# Mutating a nanobody against a YdcH family protein

The target was a bacterial protein of the YdcH family.

Target sequence: MPVPHDLLADLHVTADAFQALIDKDQTLHGLHKEYNAKDKEVLAAEKNGTNDAAVTRLRRERLLIKDKIERIIHPPK

The binder was a nanobody, numbered here sequentially along its chain rather than by an antibody scheme.

Starting design: QVQLQESGGGLVQAGGSLRLSCAASGSISNAFFLGWYRQAPGKEREFVAAILLSSILIYADSVKGRFTISRDNAKNTVYLQMNSLKPEDTAVYYCAVRLSVSRRGYYWGQGTQVTVSS

Structure prediction before any mutation:
């Protein structure tokens, strides 16, 4: 299961624990799929030399999805 | 509406152990999040340990192998067993509960002080 390293560390979950969460919770499962799709867009844009503004926008979108996942699992800061 | 009360804090020597308890005024057996946060003076509150979806245990890296979270559903109580305590573990420890994913609110206790002397 391709769960990005940065995502797991900030959530304080192992890969196995995160997999168990998304197996049990449809909202988390859907957000995880959105995160992976956006991450692929970011990596492709970085590899293809896409302009800095477009890459920055994609990275921000990925961060917003990560924030949604984090707020489901943990109390707000 | 759930009220939470922590207990079990105190002063302990480095290397020692404490067990914290958090008693809930209602059922927590199906809660989405049952867990512990801590806050040291001048620092942001940080995650310690939790039980998610009644069965998935998660721990902050700084406490893995030393702390164990558990619960007793009959007593509506969650526990934090803290072993091999370090001065860095000194903080107010707060119990937190979220009853369901669809309800975003958390219930918090008042906190219990843990002080680990060197």
């Amino acid at each position: 299961m391709p769960v990005p390293h940065d995502l797991l560390a900030d959530l304080h979950v192992t890969a196995d624990a995160f997999q168990a969460l998304i197996d049990k919770d449809q909202t988390l499962h859907g957000l995880h799929k959105e995160y992976n799709a956006k991450d692929k867009e970011v990596l492709a844009a970085e590899k293809n030399g896409t302009n800095d503004a477009a890459v920055t926008r994609l990275r921000r979108e990925r961060l917003l999805i990560k924030d949604k996942i984090e707020r489901i699992i943990h109390p707000p800061k | 509406q759930v009220q939470l009360q922590e207990s079990g804090g105190g002063l302990v020597q480095a290397g020692g152990s404490l067990r914290l308890s958090c008693a809930a005024s209602g059922s927590i057996s199906n809660a989405f999040f049952l867990g512990w946060y801590r806050q040291a003076p001048g620092k942001e509150r940080e995650f310690v340990a939790a039980i998610l979806l009644s069965s998935i245990l998660i721990y902050a890296d700084s406490v893995k192998g030393r702390f164990t979270i558990s619960r007793d559903n009959a007593k509506n109580t969650v526990y934090l067993q803290m072993n091999s305590l370090k001065p860095e573990d000194t903080a107010v420890y707060y119990c937190a509960v979220r009853l369901s994913v669809s309800r975003r609110g958390y219930y918090w206790g008042q906190g219990t002080q843990v002080t680990v002397s060197s």

The site on the target comprised a loop and helix running from H12 to D25, together with the C-terminal stretch from R71 onward. Each design mutated the template, meaning the best design so far. All structures and outcomes came from computation, not experiment.

## Design 1: F32L/Y106K

F32 in CDR1 packed against the target's I72 and I73, and Y106 in CDR3 against its H74, P75 and P76. With F32L/Y106K, predicted binding was far poorer. No reliable pose emerged. Losing either aromatic ring could have been responsible.

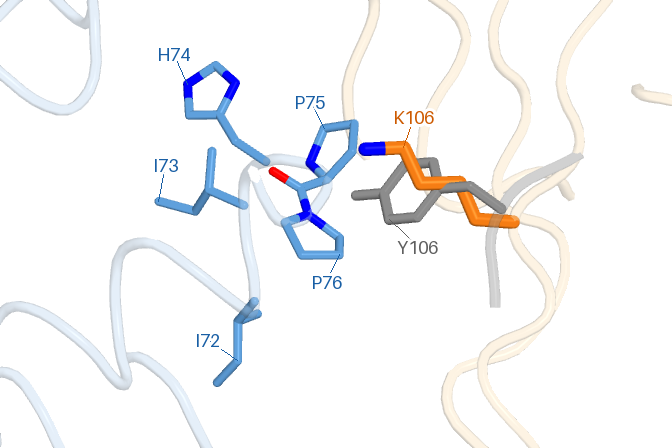
Y106K overlaid on the template's pose near target I72 to P76, with the old side chain gray, the new one orange and target residues blue. Dashes in these pictures mark polar contacts in a single prediction; the text goes by what most predictions agree on, which may be fewer bonds.

## Design 2: L53Y/I58L

In CDR2, L53 lay against the target's L21 and K24, and I58 against its V13. L53Y/I58L came out ahead in the prediction and became the template. Y53 kept the packing and added a hydrogen bond to target D25, plausibly the benefit, while L58 still touched V13. The binder's S55 and R98 lost their hydrogen bonds to the target.

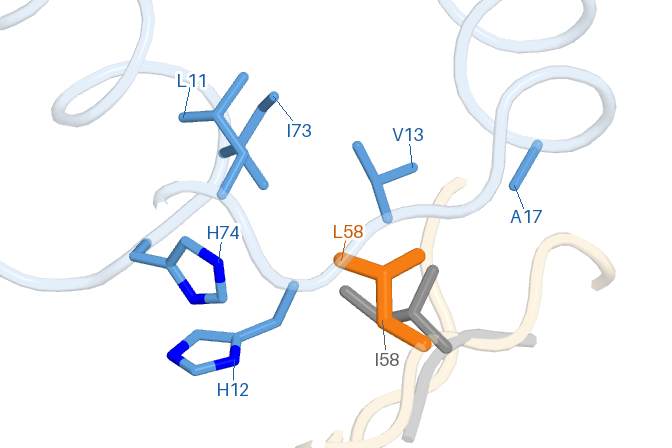
I58L near target H12, V13 and A17.

## Design 3: I56Y

I56 in CDR2 rested on the target's A17, A20, L21 and K24. Computed affinity dropped steeply with I56Y. The complex could not be modelled confidently, perhaps because tyrosine was too bulky to sit so close to the helix.

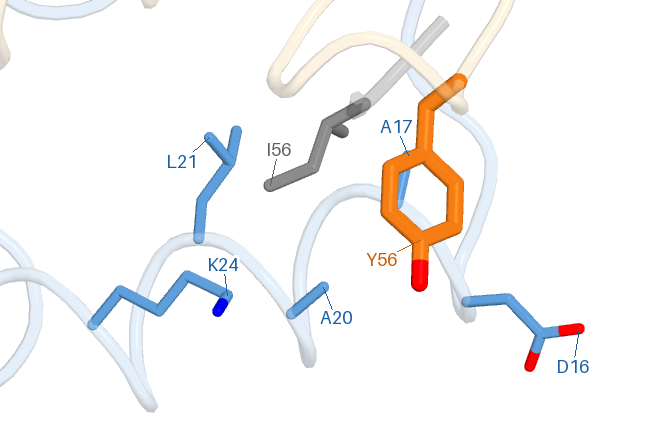
I56Y near target A17, A20, L21 and K24.

## Design 4: F33E/I56L

F33 in CDR1 touched the target's P75, while I56 covered the helix around A20. The F33E/I56L binder was expected to bind much less avidly than the template. Its placement was uncertain. A charge in a nonpolar contact may have been costly, as may the altered branching at 56.

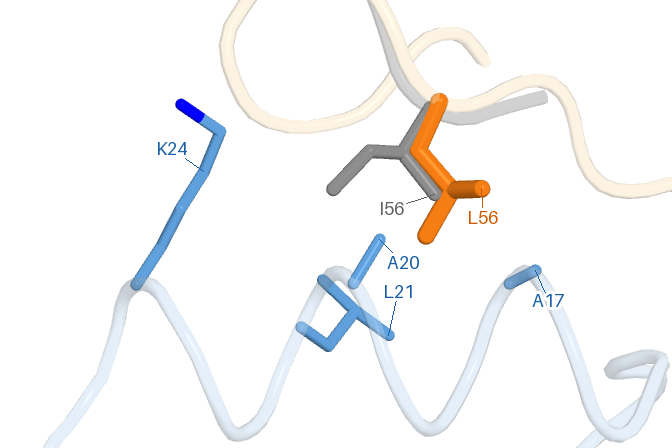
I56L overlaid on the template's pose near target A17, A20, L21 and K24.

## Design 5: Y106H

Y106 now lay against the target's P75 and P76. With Y106H, the target was predicted to be held far more weakly. No dependable pose was found. Prolines pack well on broad aromatic faces, and histidine probably offered too small and polar a surface.

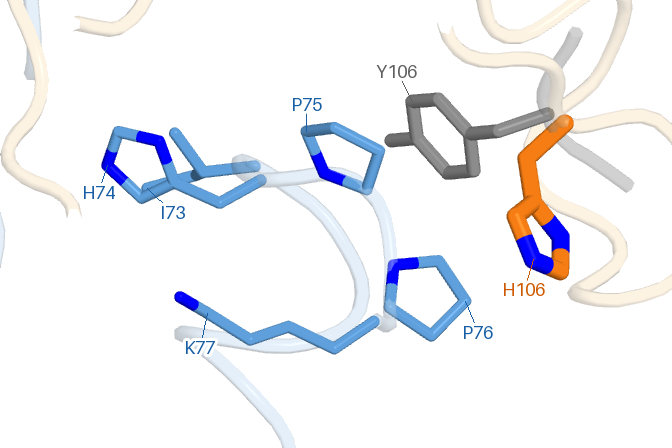
Y106H near target H74, P75 and P76.

## Design 6: F32L/R98V

F32 packed on the target's I72, and R98 in CDR3 only grazed its R71 and I72. The F32L/R98V binder underperformed the template badly in the model. Without a credible pose, the two mutations could not be told apart, although F32L had now featured in both this setback and design 1.

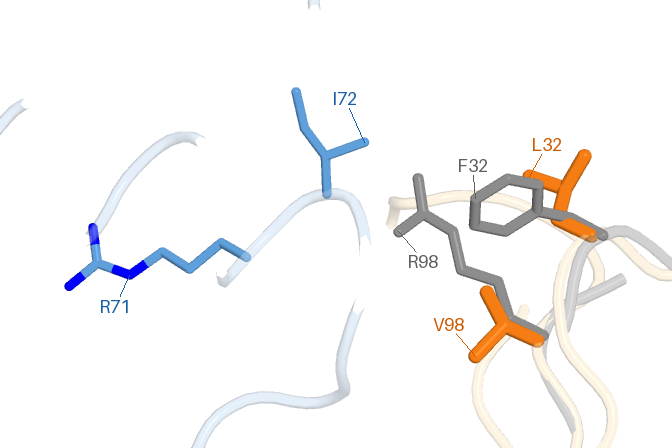
F32L/R98V overlaid on the template's pose near target R71 and I72.

## Design 7: L52Q

L52 in CDR2 bridged the target's L21 and I73. L52Q made predicted binding much poorer. The pose was unresolved, but a polar amide was probably ill suited to lying between hydrophobic side chains.

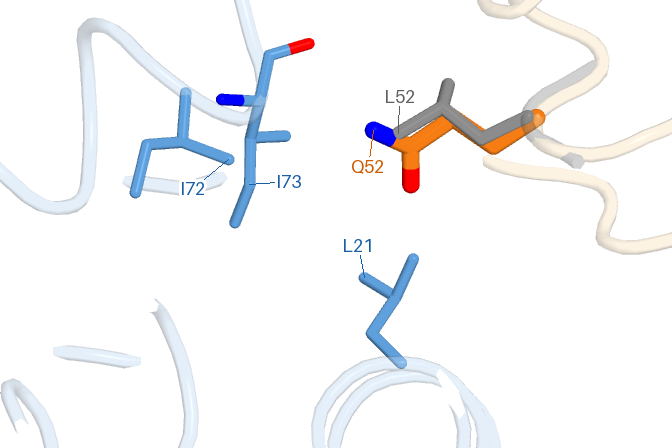
L52Q near target L21, I72 and I73.

## Design 8: L52Y/Y53L

L52 touched the target's L21 and I73, while Y53 packed along the helix and bonded to its D25. L52Y/Y53L was computed to fall far behind the template. No convincing complex formed. Crowding at 52, loss of the hydroxyl at 53, or both could explain this.

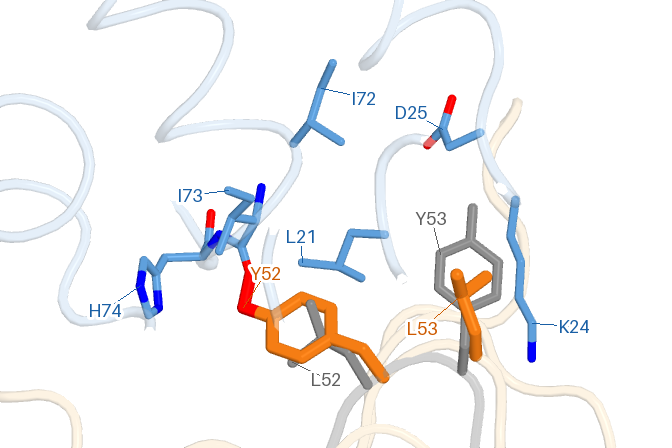
L52Y/Y53L near target L21, K24, D25 and I73.

## Design 9: L52M/Y59T

Besides L52, this design changed Y59 in CDR2, which merely brushed the target's H12. Predicted affinity stayed about level with L52M/Y59T, so the template was kept. M52 preserved the packing on target L21 and I73, suggesting that a flexible hydrophobic chain could replace leucine. T59 remained peripheral.

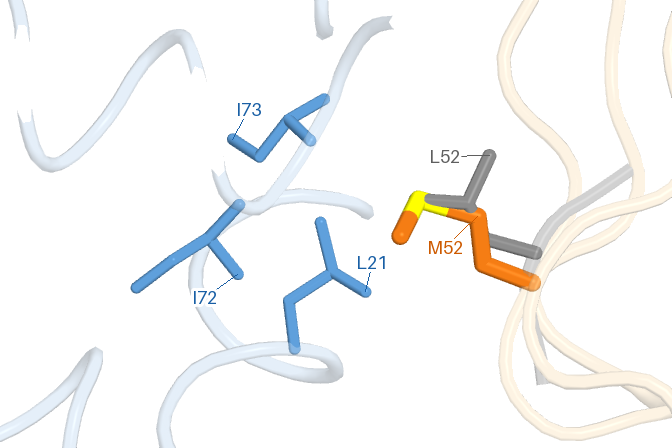
L52M near target L21, I72 and I73.

## Design 10: Y106W

Y106 still sat against the target's P75 and P76. The Y106W binder was expected to bind more avidly and became the template. W106 covered target I73, H74 and P75, and the binder's R98 regained its hydrogen bonds to the backbone of R71 and I72. The larger ring probably seated the target's tail better, consistent with the decline seen for histidine.

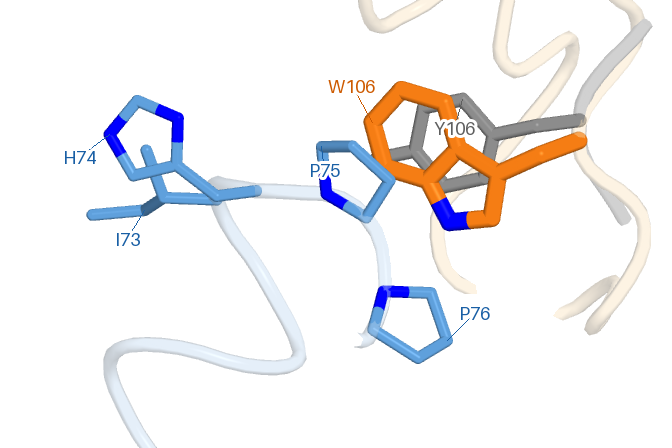
Y106W near target I73 to P76.

## Design 11: F33L

In the new template, F33 packed on the target's I73. With F33L, the modelled grip on the target was far weaker. L33 hardly reached I73, and the binder's W106 lost contact with it too, while V101 left target I72. The ring apparently supported neighboring contacts as well as its own.

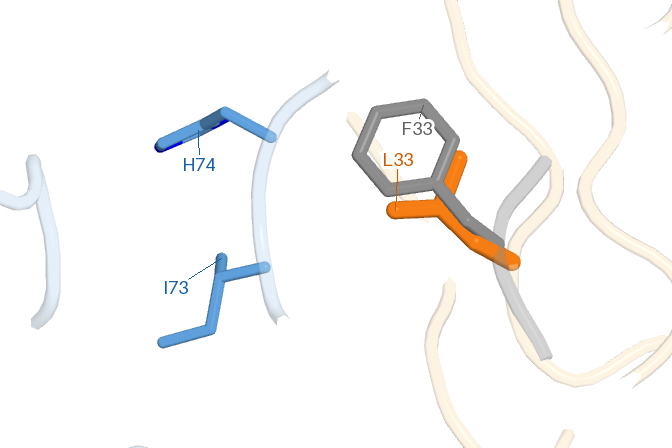
F33L near target I73 and H74.

## Design 12: Y53L

Y53 contacted the target's L21 and K24 and hydrogen bonded to its D25. Reverting it with Y53L underperformed the template in predicted binding. Leucine kept L21 and K24 but lost D25, and the return of the bond from binder S55 to target K24 did not compensate. This supported a real contribution from tyrosine in design 2.

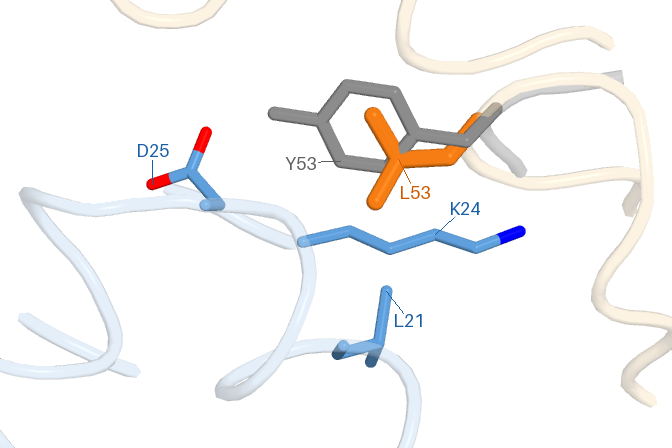
Y53L near target L21, K24 and D25.

## Design 13: F33L/Y53N

F33 met the target's I73, and Y53 spanned its L21, K24 and D25. With F33L/Y53N, binding was predicted to be far poorer. No trustworthy pose resulted. F33L alone had been very damaging, so little could be learned about asparagine at 53.

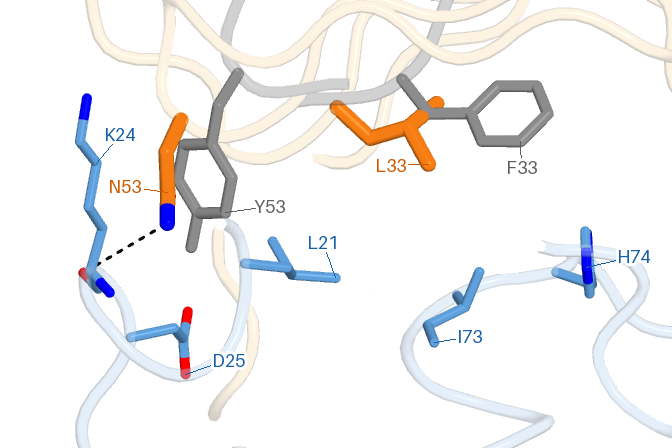
F33L/Y53N near target L21, K24, D25 and I73.

## Design 14: L58T

L58 packed against the target's V13. L58T came out behind the template in the calculation. T58 kept that contact and added a hydrogen bond to the backbone of target H12. The bond may not have repaid the loss of nonpolar surface and the cost of burying a hydroxyl.

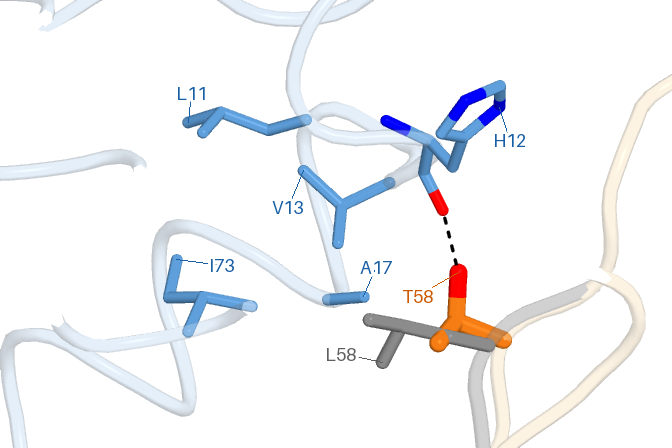
L58T near target H12, V13 and A17.

## Design 15: L58W

The same leucine, beside the target's V13, was next enlarged with L58W. Computed affinity fell sharply. W58 touched target V13, A17, L21 and I73, so the contacts alone did not explain the loss. The bulky ring may have strained the fit.

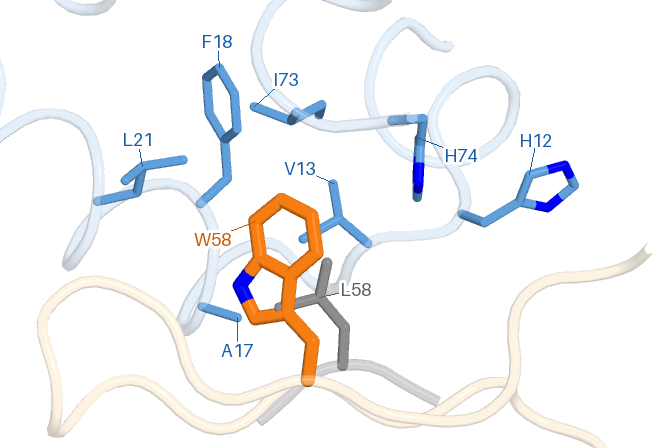
L58W near target V13, A17, L21 and I73.

## Design 16: F33M

F33, resting on the target's I73, was changed by F33M. This binder was expected to bind less avidly than the template. M33 only skimmed target I73 and H74. The loss was milder than with leucine, but neither aliphatic chain seemed to fill the ring's space.

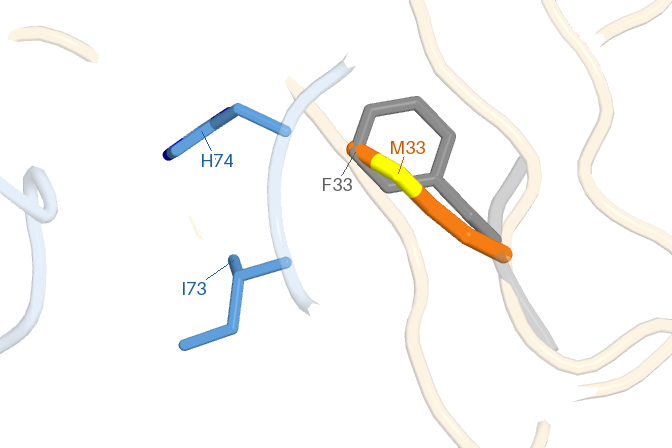
F33M near target I73 and H74.

## Design 17: F32V

F32 lay against the target's I72. With F32V, the target was predicted to be held more weakly. Valine made no lasting contact, probably being too short. The binder's V101 also left target I72, and R98 lost its bond to the R71 backbone.

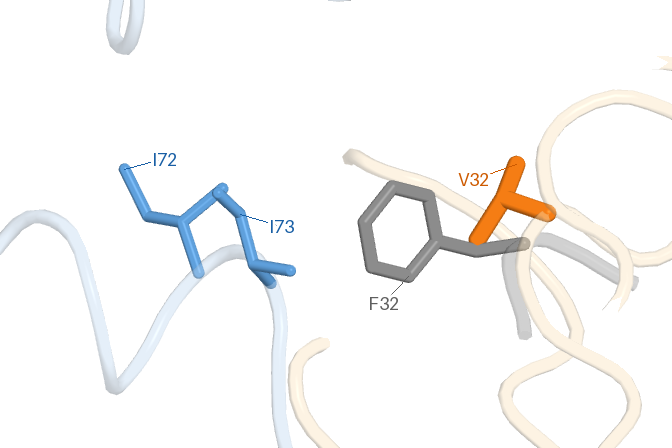
F32V near target I72 and I73.

## Design 18: L58N

L58, still packed on the target's V13, was changed by L58N. The binder outperformed the template in predicted binding and replaced it. N58 hydrogen bonded to the backbone of target H12 and T14 while packing on V13 and A17. Its amide can both donate and accept, and it reaches farther than threonine's hydroxyl, which likely let it match the loop without tryptophan's bulk.

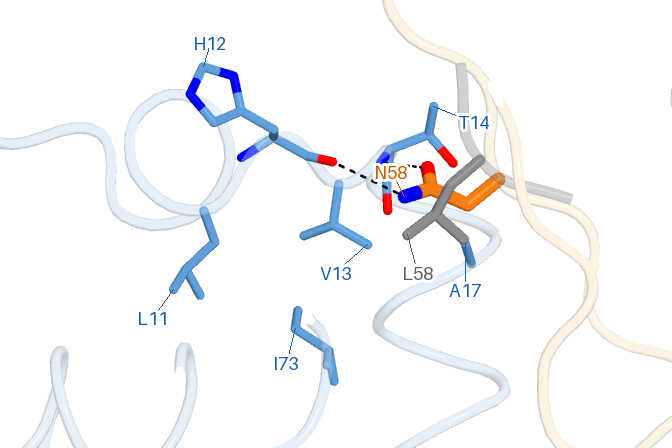
L58N near target H12, V13, T14 and A17.

## Design 19: L52G/Y59F

L52 packed on the target's L21 and I73, and Y59 lightly touched its T14. L52G/Y59F gave far poorer predicted binding and was not kept. No firm pose was obtained. Removing the side chain at 52 seemed the likelier cause, though it was not tested alone.

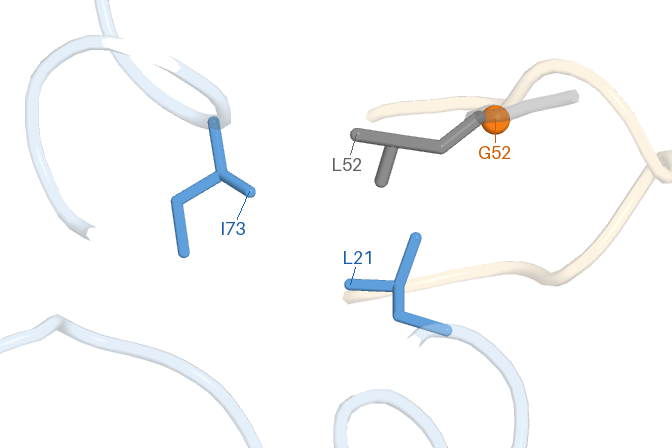
L52G overlaid on the template's pose near target L21 and I73.

## The resulting binder

Design 18 was the best overall, carrying L53Y/I58N/Y106W relative to the start. It was predicted to bind far better than the starting nanobody, with a confidently modelled interface.

Final design: QVQLQESGGGLVQAGGSLRLSCAASGSISNAFFLGWYRQAPGKEREFVAAILYSSILNYADSVKGRFTISRDNAKNTVYLQMNSLKPEDTAVYYCAVRLSVSRRGWYWGQGTQVTVSS

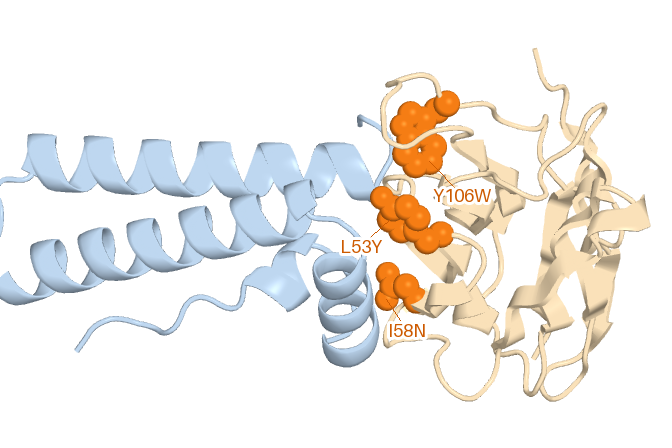
The whole final complex, with the target pale blue, the binder pale orange and side chains that differ from the start as orange spheres.

## What this target wants from a binder

Along the target's C-terminal stretch, the predictions favored aromatic rings: phenylalanine at binder positions 32 and 33 against I72 and I73, and tryptophan at 106 against H74 to P76. R98 bonded to the backbone there. The framework residues Y37, R45, F47 and W108 also held this stretch but were never varied.

Against the target's helix, the predictions favored medium-sized hydrophobic side chains, with leucine or possibly methionine at binder position 52 and isoleucine at 56. Polar groups paid off where they fitted a partner well: tyrosine at 53 reaching target D25, and asparagine at 58 matching the backbone of H12 and T14.

The predictions argued against smaller side chains at 32, 33 and 106, glutamine at 52, and bulky rings at 56 or 58. As T58 and W58 showed, an added hydrogen bond or wider contact did not by itself improve predicted binding.